The binder covers a surface of the biofilm growth-associated repressor that is built from helices and their adjoining loops, with nonpolar and charged side chains lying side by side. All structures and binding effects described here are computed, and none is measured.

The target sequence: MKQATDFKLDPMDAAATEAAELLKALSNPGRLRILCALVPGEMSVGDLETALGASQSYVSGQLLRLRNEGLVSCTRDGRNIRYHLADPRVRPLLERIYDIFCPVP

The starting binder, an antibody Fv: VH: QVQLVQSGAEVKKPGASVKVSCKASGYTFTFFAINWMRQAPGQGLEWMGWIFVKYGLTKYADKFQGRVTFTLDTSISTAYMELSRLRSDDTAVYYCARPLGRLFLVLAYWGQGTLVTVSS VL: DVVMTQSPLSLPVTLGQPASISCRSSQSLEEGGDTSYLHWYLQKPGQSPQLLIYKASNRLSGVPDRFSGSGSGTDFTLKISRVEAEDVGVYYCMQTVQLPLTFGQGTKLEIK

In silico complex, binder last:
Amino acid sequence: MKQATDFKLDPMDAAATEAAELLKALSNPGRLRILCALVPGEMSVGDLETALGASQSYVSGQLLRLRNEGLVSCTRDGRNIRYHLADPRVRPLLERIYDIFCPVP
Amino acid sequence: QVQLVQSGAEVKKPGASVKVSCKASGYTFTFFAINWMRQAPGQGLEWMGWIFVKYGLTKYADKFQGRVTFTLDTSISTAYMELSRLRSDDTAVYYCARPLGRLFLVLAYWGQGTLVTVSS
Amino acid sequence: DVVMTQSPLSLPVTLGQPASISCRSSQSLEEGGDTSYLHWYLQKPGQSPQLLIYKASNRLSGVPDRFSGSGSGTDFTLKISRVEAEDVGVYYCMQTVQLPLTFGQGTKLEIK
């Protein structure tokens, strides 16, 4: 065994940075609602417009942000683009957020 | 109390359609999806799909795509499932159910079931 | 589709004795570390399914503490520490990790 330094790498520092970046991506009500809508399954932009009551340009802008952050991905189904959750941490995190802010009695 | 009450048993001939109702009470109807399942006699449970009540958005299991339609009447807090082109193997008890939480997909509250019998 | 396989399919048990039911999935039911999207139901004769345990190990309020769930990944177990007459029925596991939602084929618990 090496008798080097009593050096420890603190994994919380790296985790805190990663968690902060994730939370920053979630810090918008529109993006949160998009992610929640995708929990049960994939949706088109039109489905998300309906779910949010928002314009195509707004929804598309939020999806671009989420895609760039790696939180959603898409597949082409003919002329339609369907989006799905791409980060397995998102679903359990959103469930916890809802437990805290929207408790079911 | 959360309660889902379904319409009564139906007897149908092959080729017909059936429409089962599910009346919700004891909670805010628009906050939760309504899921539909079925159970053939002596068999297990099969998920047919769901409807997001607030938005009227539907998701159907591939097996039922093209034959099943979910609709709502929010004025009476009622969901409907219509299955068309019935076959004898559609004989089953049909259930509606609501999840435990708004994002939590586990089905905690079930209707009493509606027997649909398809026979000549 | 996620295939859910239960064993045994028939489970005769003496009153007061323990019972154990296994559920295996064709793929992992875990997300975000250690959250398992596996749930257990009891369907008593002539009744609708009733939720017993959600997310592998959480008892629903009102479910007796003789019921417990465990497992992770693809292998899950429901245990009843002391079987009572009211526990008779068919037990189903069900997954909510992806659509379509799928159930195991059921385990019929009977008093012998």

Numbering is sequential along each chain. Binder residues are marked VH or VL, and unmarked residues belong to the target. Each variant is made from the best design so far, the incumbent, and compared with it.

Q: Does VL Glu31Leu, in CDR-L1, cost any binding to the target?

A: No, it gains predicted binding and becomes the incumbent. The starting design has no reliably modelled position on the target, whereas the new leucine settles against Pro88, Arg91 and Pro92. Two proline rings and an arginine's hydrocarbon stem plausibly suit a nonpolar partner better than a carboxylate.

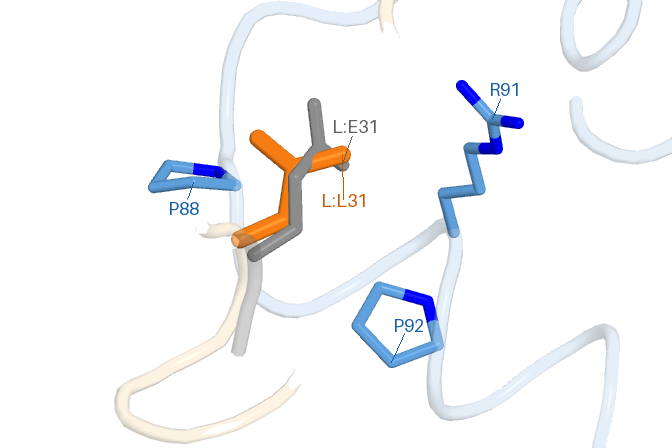
VL Glu31Leu is shown with the old side chain in gray, the new one in orange, and target Pro88, Arg91 and Pro92 in blue. These views use one predicted model apiece and draw its polar contacts as dashes; some don't hold up in repeat predictions, and the text doesn't count them.

Q: Would VH Ala33Leu, in CDR-H1, hurt how the binder sticks?

A: No, it is expected to help, and it is kept. Alanine makes no consistent contact, but the longer leucine reaches Pro40. VH Phe52 also gains contact with Met43, and VH Leu57 with Asp47, suggesting a closer fit across this region.

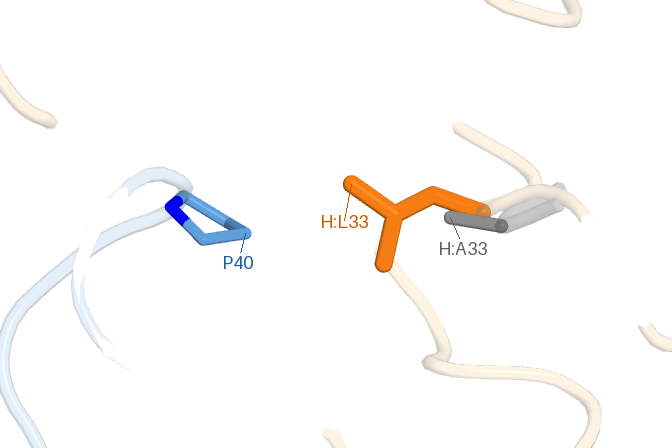
VH Ala33Leu is shown with target Pro40.

Q: Is the VH Phe104Arg variant, in CDR-H3, a stronger binder than the incumbent?

A: Yes, it is predicted to be stronger and carries forward. Phenylalanine only grazes Glu95, while arginine forms a salt bridge with Asp99, so a positive charge seems the better match for this acidic stretch. VH Leu103 also gains contact with Val39, although the VL Val97 backbone loses a hydrogen bond to Arg91.

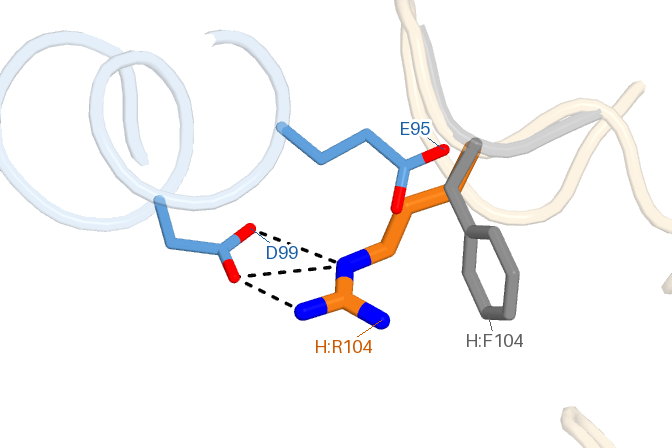
VH Phe104Arg is shown with target Glu95 and Asp99.

Q: Does VH Leu33Trp cost any binding?

A: Yes, much predicted binding is lost, so leucine stays. Both side chains rest on Pro40, but with tryptophan present, VH Leu57 no longer meets Asp47. The bulky ring may push neighbouring parts of the interface apart.

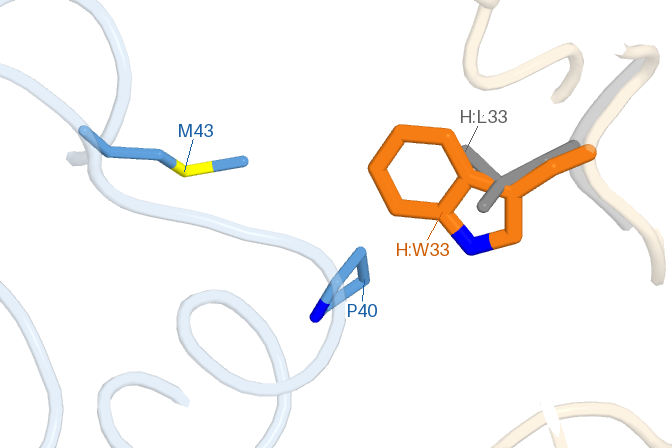
VH Leu33Trp is shown with target Pro40 and Met43.

Q: Would VH Leu57Trp, in CDR-H2, hurt binding?

A: Yes, it is predicted to hurt badly and is dropped. Leucine lies against Asp47, Thr50 and Ala51, and tryptophan keeps these partners while adding Met43. The contacts do not explain the loss, though the ring may be too large to fit comfortably.

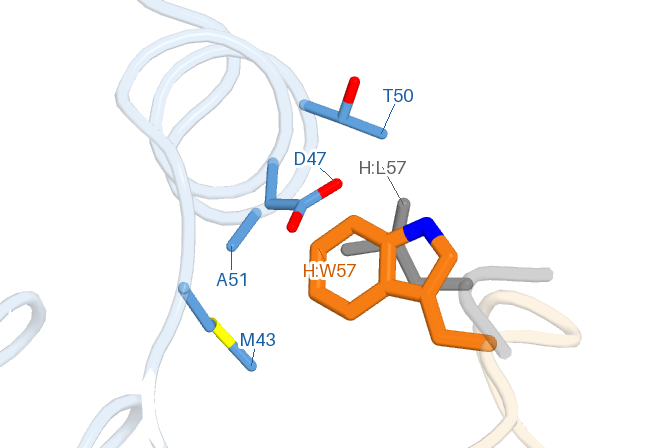
VH Leu57Trp is shown with target Met43, Asp47, Thr50 and Ala51.

Q: Is the VL Gly32Leu variant, in CDR-L1, stronger than the incumbent?

A: No, it is modelled as weaker, and glycine remains. Glycine's backbone hydrogen-bonds to the backbone of Pro88. Leucine trades that bond for contact with Arg89 and Pro92, and VL Leu31 loses its own contact with Pro92. Glycine probably permits a loop shape that a large side chain disturbs.

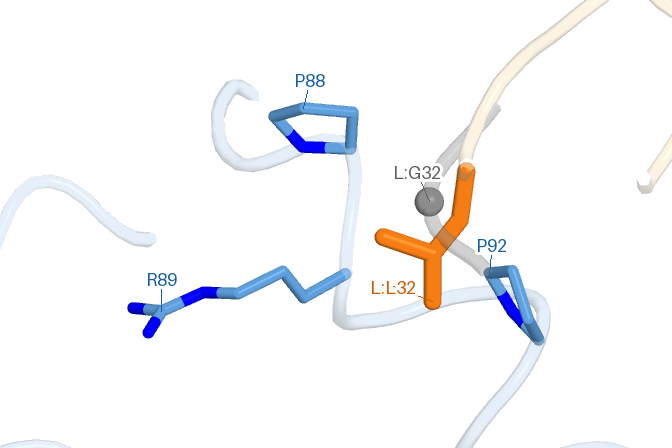
VL Gly32Leu is shown with target Pro88, Arg89 and Pro92.

Q: Does VH Leu103Asp, in CDR-H3, cost any binding?

A: Yes, the predicted cost is large, and the incumbent stands. Leucine nestles among Cys36, Val39, Leu94, Glu95 and Tyr98, whereas with aspartate the binder can no longer be placed with confidence. Burying a negative charge in a mostly nonpolar pocket, beside a glutamate, is the likely problem.

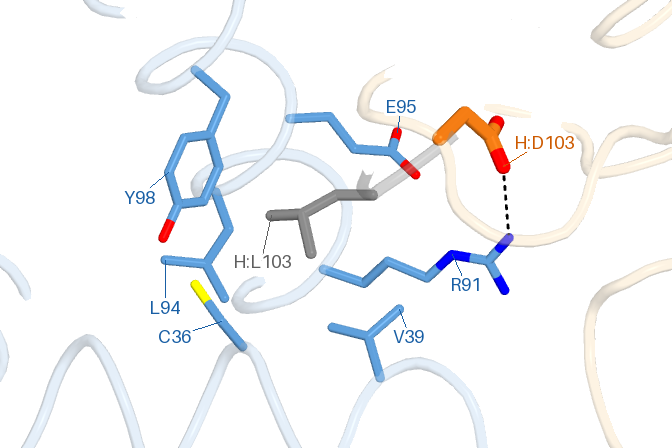
VH Leu103Asp is shown with target Cys36, Val39, Arg91, Leu94, Glu95 and Tyr98.

Q: Would VL Thr96Tyr, in CDR-L3, loosen the binder's hold?

A: No, it is predicted to help and joins the incumbent. Threonine hydrogen-bonds to Arg91 through both backbone and side chain. Tyrosine keeps the backbone bond and extends to Pro40, lying against it and hydrogen-bonding to its backbone. Linking two parts of the target apparently outweighs the lost side-chain bond.

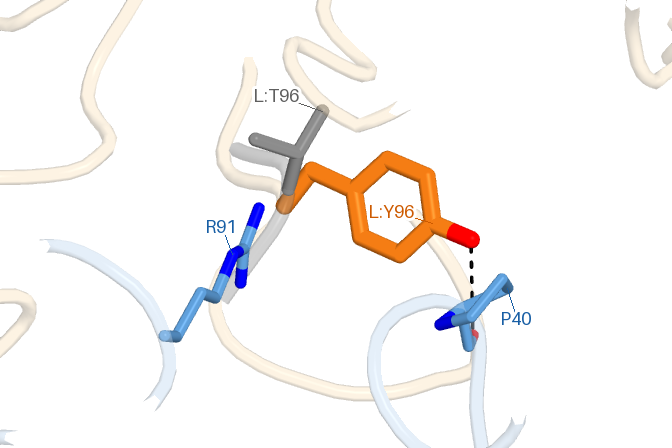
VL Thr96Tyr is shown with target Pro40 and Arg91.

Q: Is the VL Tyr96Glu variant stronger than the incumbent?

A: No, it is computed to be far weaker, so tyrosine stays. Glutamate keeps the backbone bond to Arg91, leans on that residue and forms a salt bridge with it. However, it gives up Pro40 and brings its charge close to Glu95. Lost packing and repulsion probably cost more than the salt bridge returns.

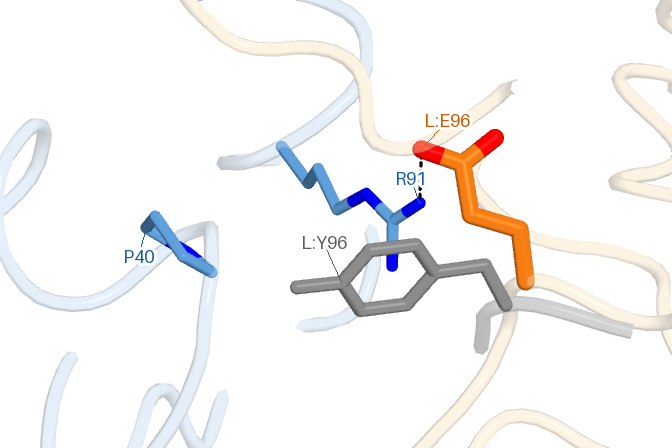
VL Tyr96Glu is shown with target Pro40 and Arg91.

Q: Does VH Phe32Glu, in CDR-H1, cost any binding?

A: Yes, predicted binding falls sharply, and the substitution is set aside. Phenylalanine covers Val104, near the target's C-terminus, while glutamate finds no lasting partner. A charged group is presumably a poor replacement for a ring against valine.

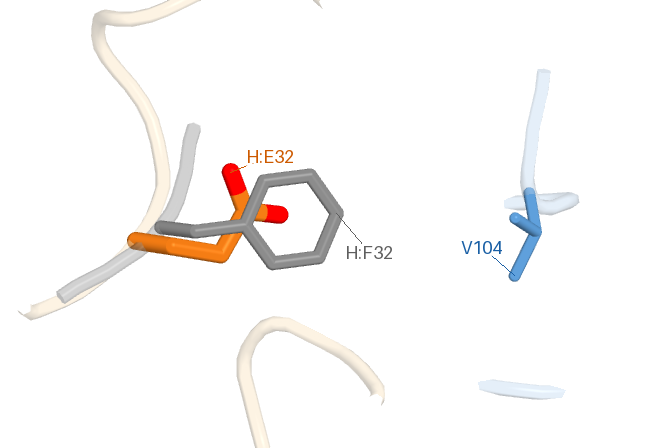
VH Phe32Glu is shown with target Val104.

Q: Would VH Phe52Trp, in CDR-H2, hurt how the binder sticks?

A: No, it is expected to help, and it is adopted. Tryptophan retains phenylalanine's contacts with Pro40 and Met43 and also reaches Ala37. Nearby, VH Trp50 gains contact with Met43 and a hydrogen bond to the Pro40 backbone, and VH Lys59 gains a salt bridge with Asp47. The larger ring may seat the whole loop better.

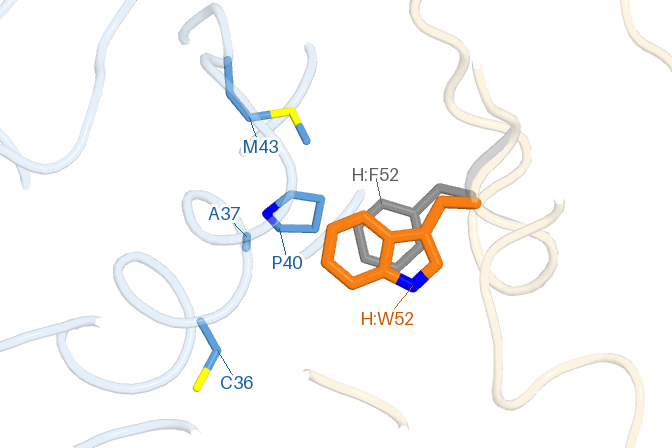
VH Phe52Trp is shown with target Cys36, Ala37, Pro40 and Met43.

Q: Does VH Leu103Asp, made on this new incumbent, give a stronger binder?

A: No, it is predicted to be far weaker, and leucine is retained. Aspartate touches only Tyr98, giving up Cys36, Val39, Leu94 and Glu95, and VH Trp50 loses Met43. The pocket appears to need a nonpolar occupant even with improvements elsewhere.

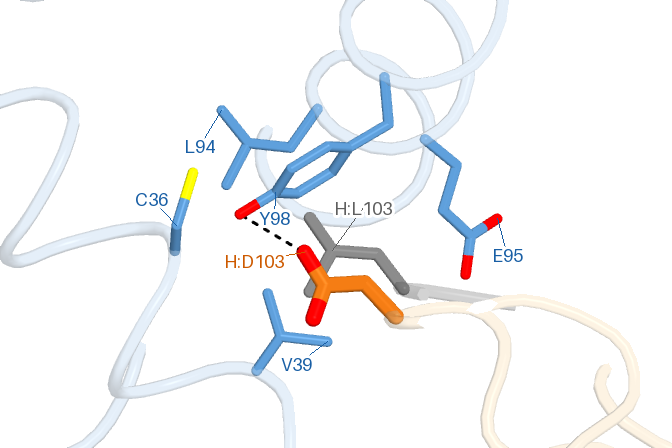
VH Leu103Asp is shown with target Cys36, Val39, Leu94, Glu95 and Tyr98.

Q: Does VH Leu57Phe cost any binding?

A: No, predicted binding holds about level, and the incumbent is unchanged. Leucine now touches Asp47 and Thr50, to which phenylalanine adds Met43 and Ala51. But VH Trp50 loses its hydrogen bond to Pro40, VH Lys59 its salt bridge with Asp47, and VL Leu99 its contact with Gly41. Gains and losses seem to cancel.

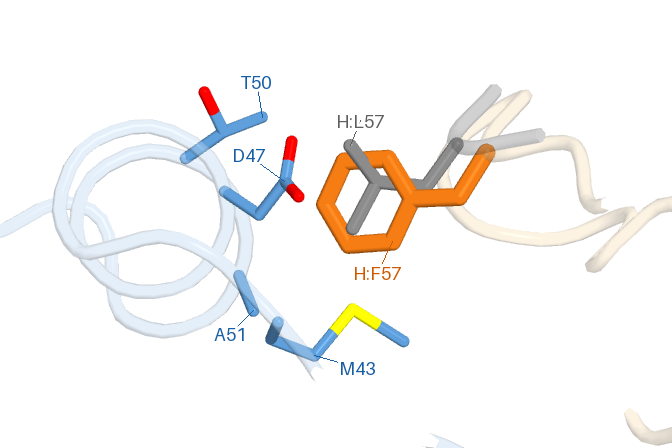
VH Leu57Phe is shown with target Met43, Asp47, Thr50 and Ala51.

Q: Would VH Leu105Trp, in CDR-H3, hurt binding?

A: Yes, it is predicted to hurt greatly and is not kept. Either residue sits against Val39 and Pro40, so the added bulk finds no new partner, and the salt bridge from VH Lys59 to Asp47 disappears. Crowding may shift the binder on the target.

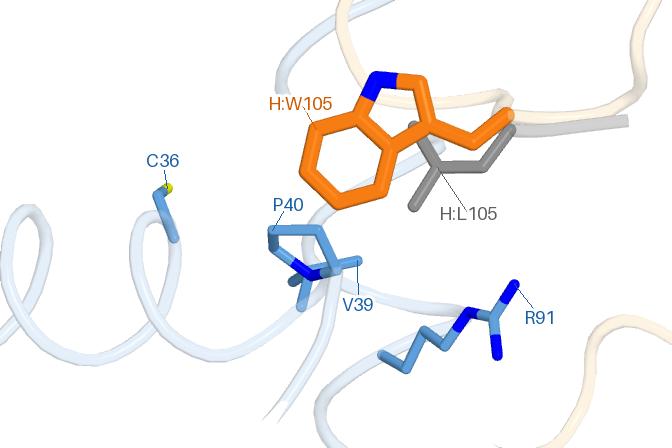
VH Leu105Trp is shown with target Cys36, Val39, Pro40 and Arg91.

Q: Is the VH Leu57Gln variant stronger than the incumbent?

A: No, it is modelled as weaker, so leucine stays. Glutamine keeps contact with Asp47 but loses Thr50, and VH Trp50 parts from Met43. Together with the tryptophan and phenylalanine results, this suggests a preference for a nonpolar side chain of moderate size.

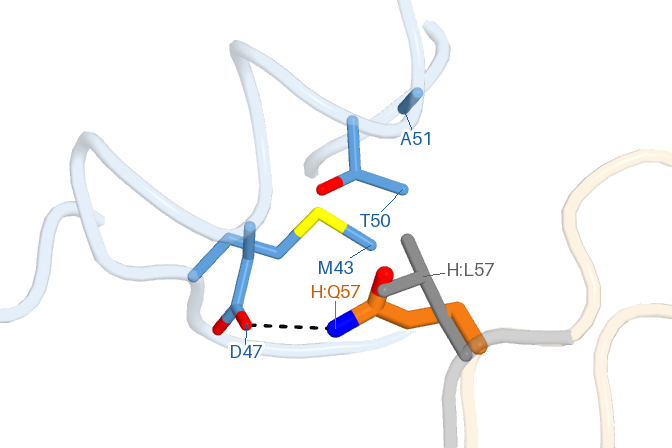
VH Leu57Gln is shown with target Met43, Asp47, Thr50 and Ala51.

The best design overall carries VH Ala33Leu + VH Phe52Trp + VH Phe104Arg + VL Glu31Leu + VL Thr96Tyr. It is predicted to bind far better than the starting design, and its interface is modelled with confidence.

Its sequence: VH: QVQLVQSGAEVKKPGASVKVSCKASGYTFTFFLINWMRQAPGQGLEWMGWIWVKYGLTKYADKFQGRVTFTLDTSISTAYMELSRLRSDDTAVYYCARPLGRLRLVLAYWGQGTLVTVSS VL: DVVMTQSPLSLPVTLGQPASISCRSSQSLELGGDTSYLHWYLQKPGQSPQLLIYKASNRLSGVPDRFSGSGSGTDFTLKISRVEAEDVGVYYCMQYVQLPLTFGQGTKLEIK

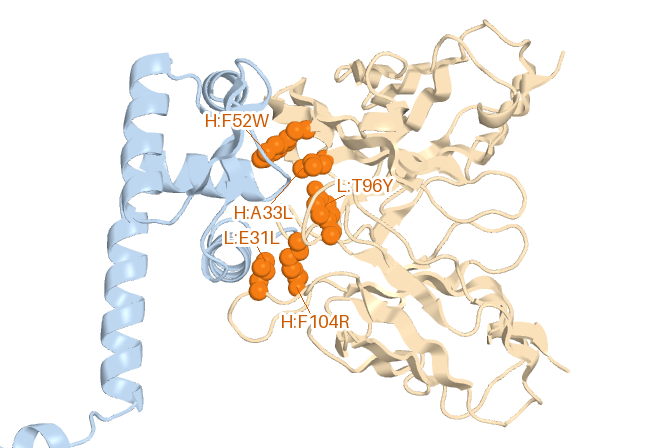
The final complex is shown with the target in pale blue, the binder in pale orange, and side chains that differ from the start as orange spheres.

The predictions favor a nonpolar core, with VH Leu103 in the pocket lined by Cys36, Val39, Leu94 and Tyr98. Around Pro40, they favor leucines at VH 33 and VH 105, tryptophan at VH 52, and a hydrogen-bonding tyrosine at VL 96. Further out, they favor VH Phe32 on Val104, leucine or phenylalanine at VH 57, and VL Leu31 against Pro88 and Pro92, with VL Gly32 supplying a backbone hydrogen bond. Positive charge suits the acidic patches: VH Arg104 pairs with Asp99, and the model also pairs the unvaried VH Lys59 with Asp47 and VL Lys55 with Glu95.

The predictions disfavor acidic side chains at VH 32, VH 103, VL 31 and VL 96, tryptophan at VH 33, VH 57 and VH 105, glutamine at VH 57, and leucine at VL 32. They tend to reward a larger side chain where it reaches a new partner while leaving most neighbouring contacts intact.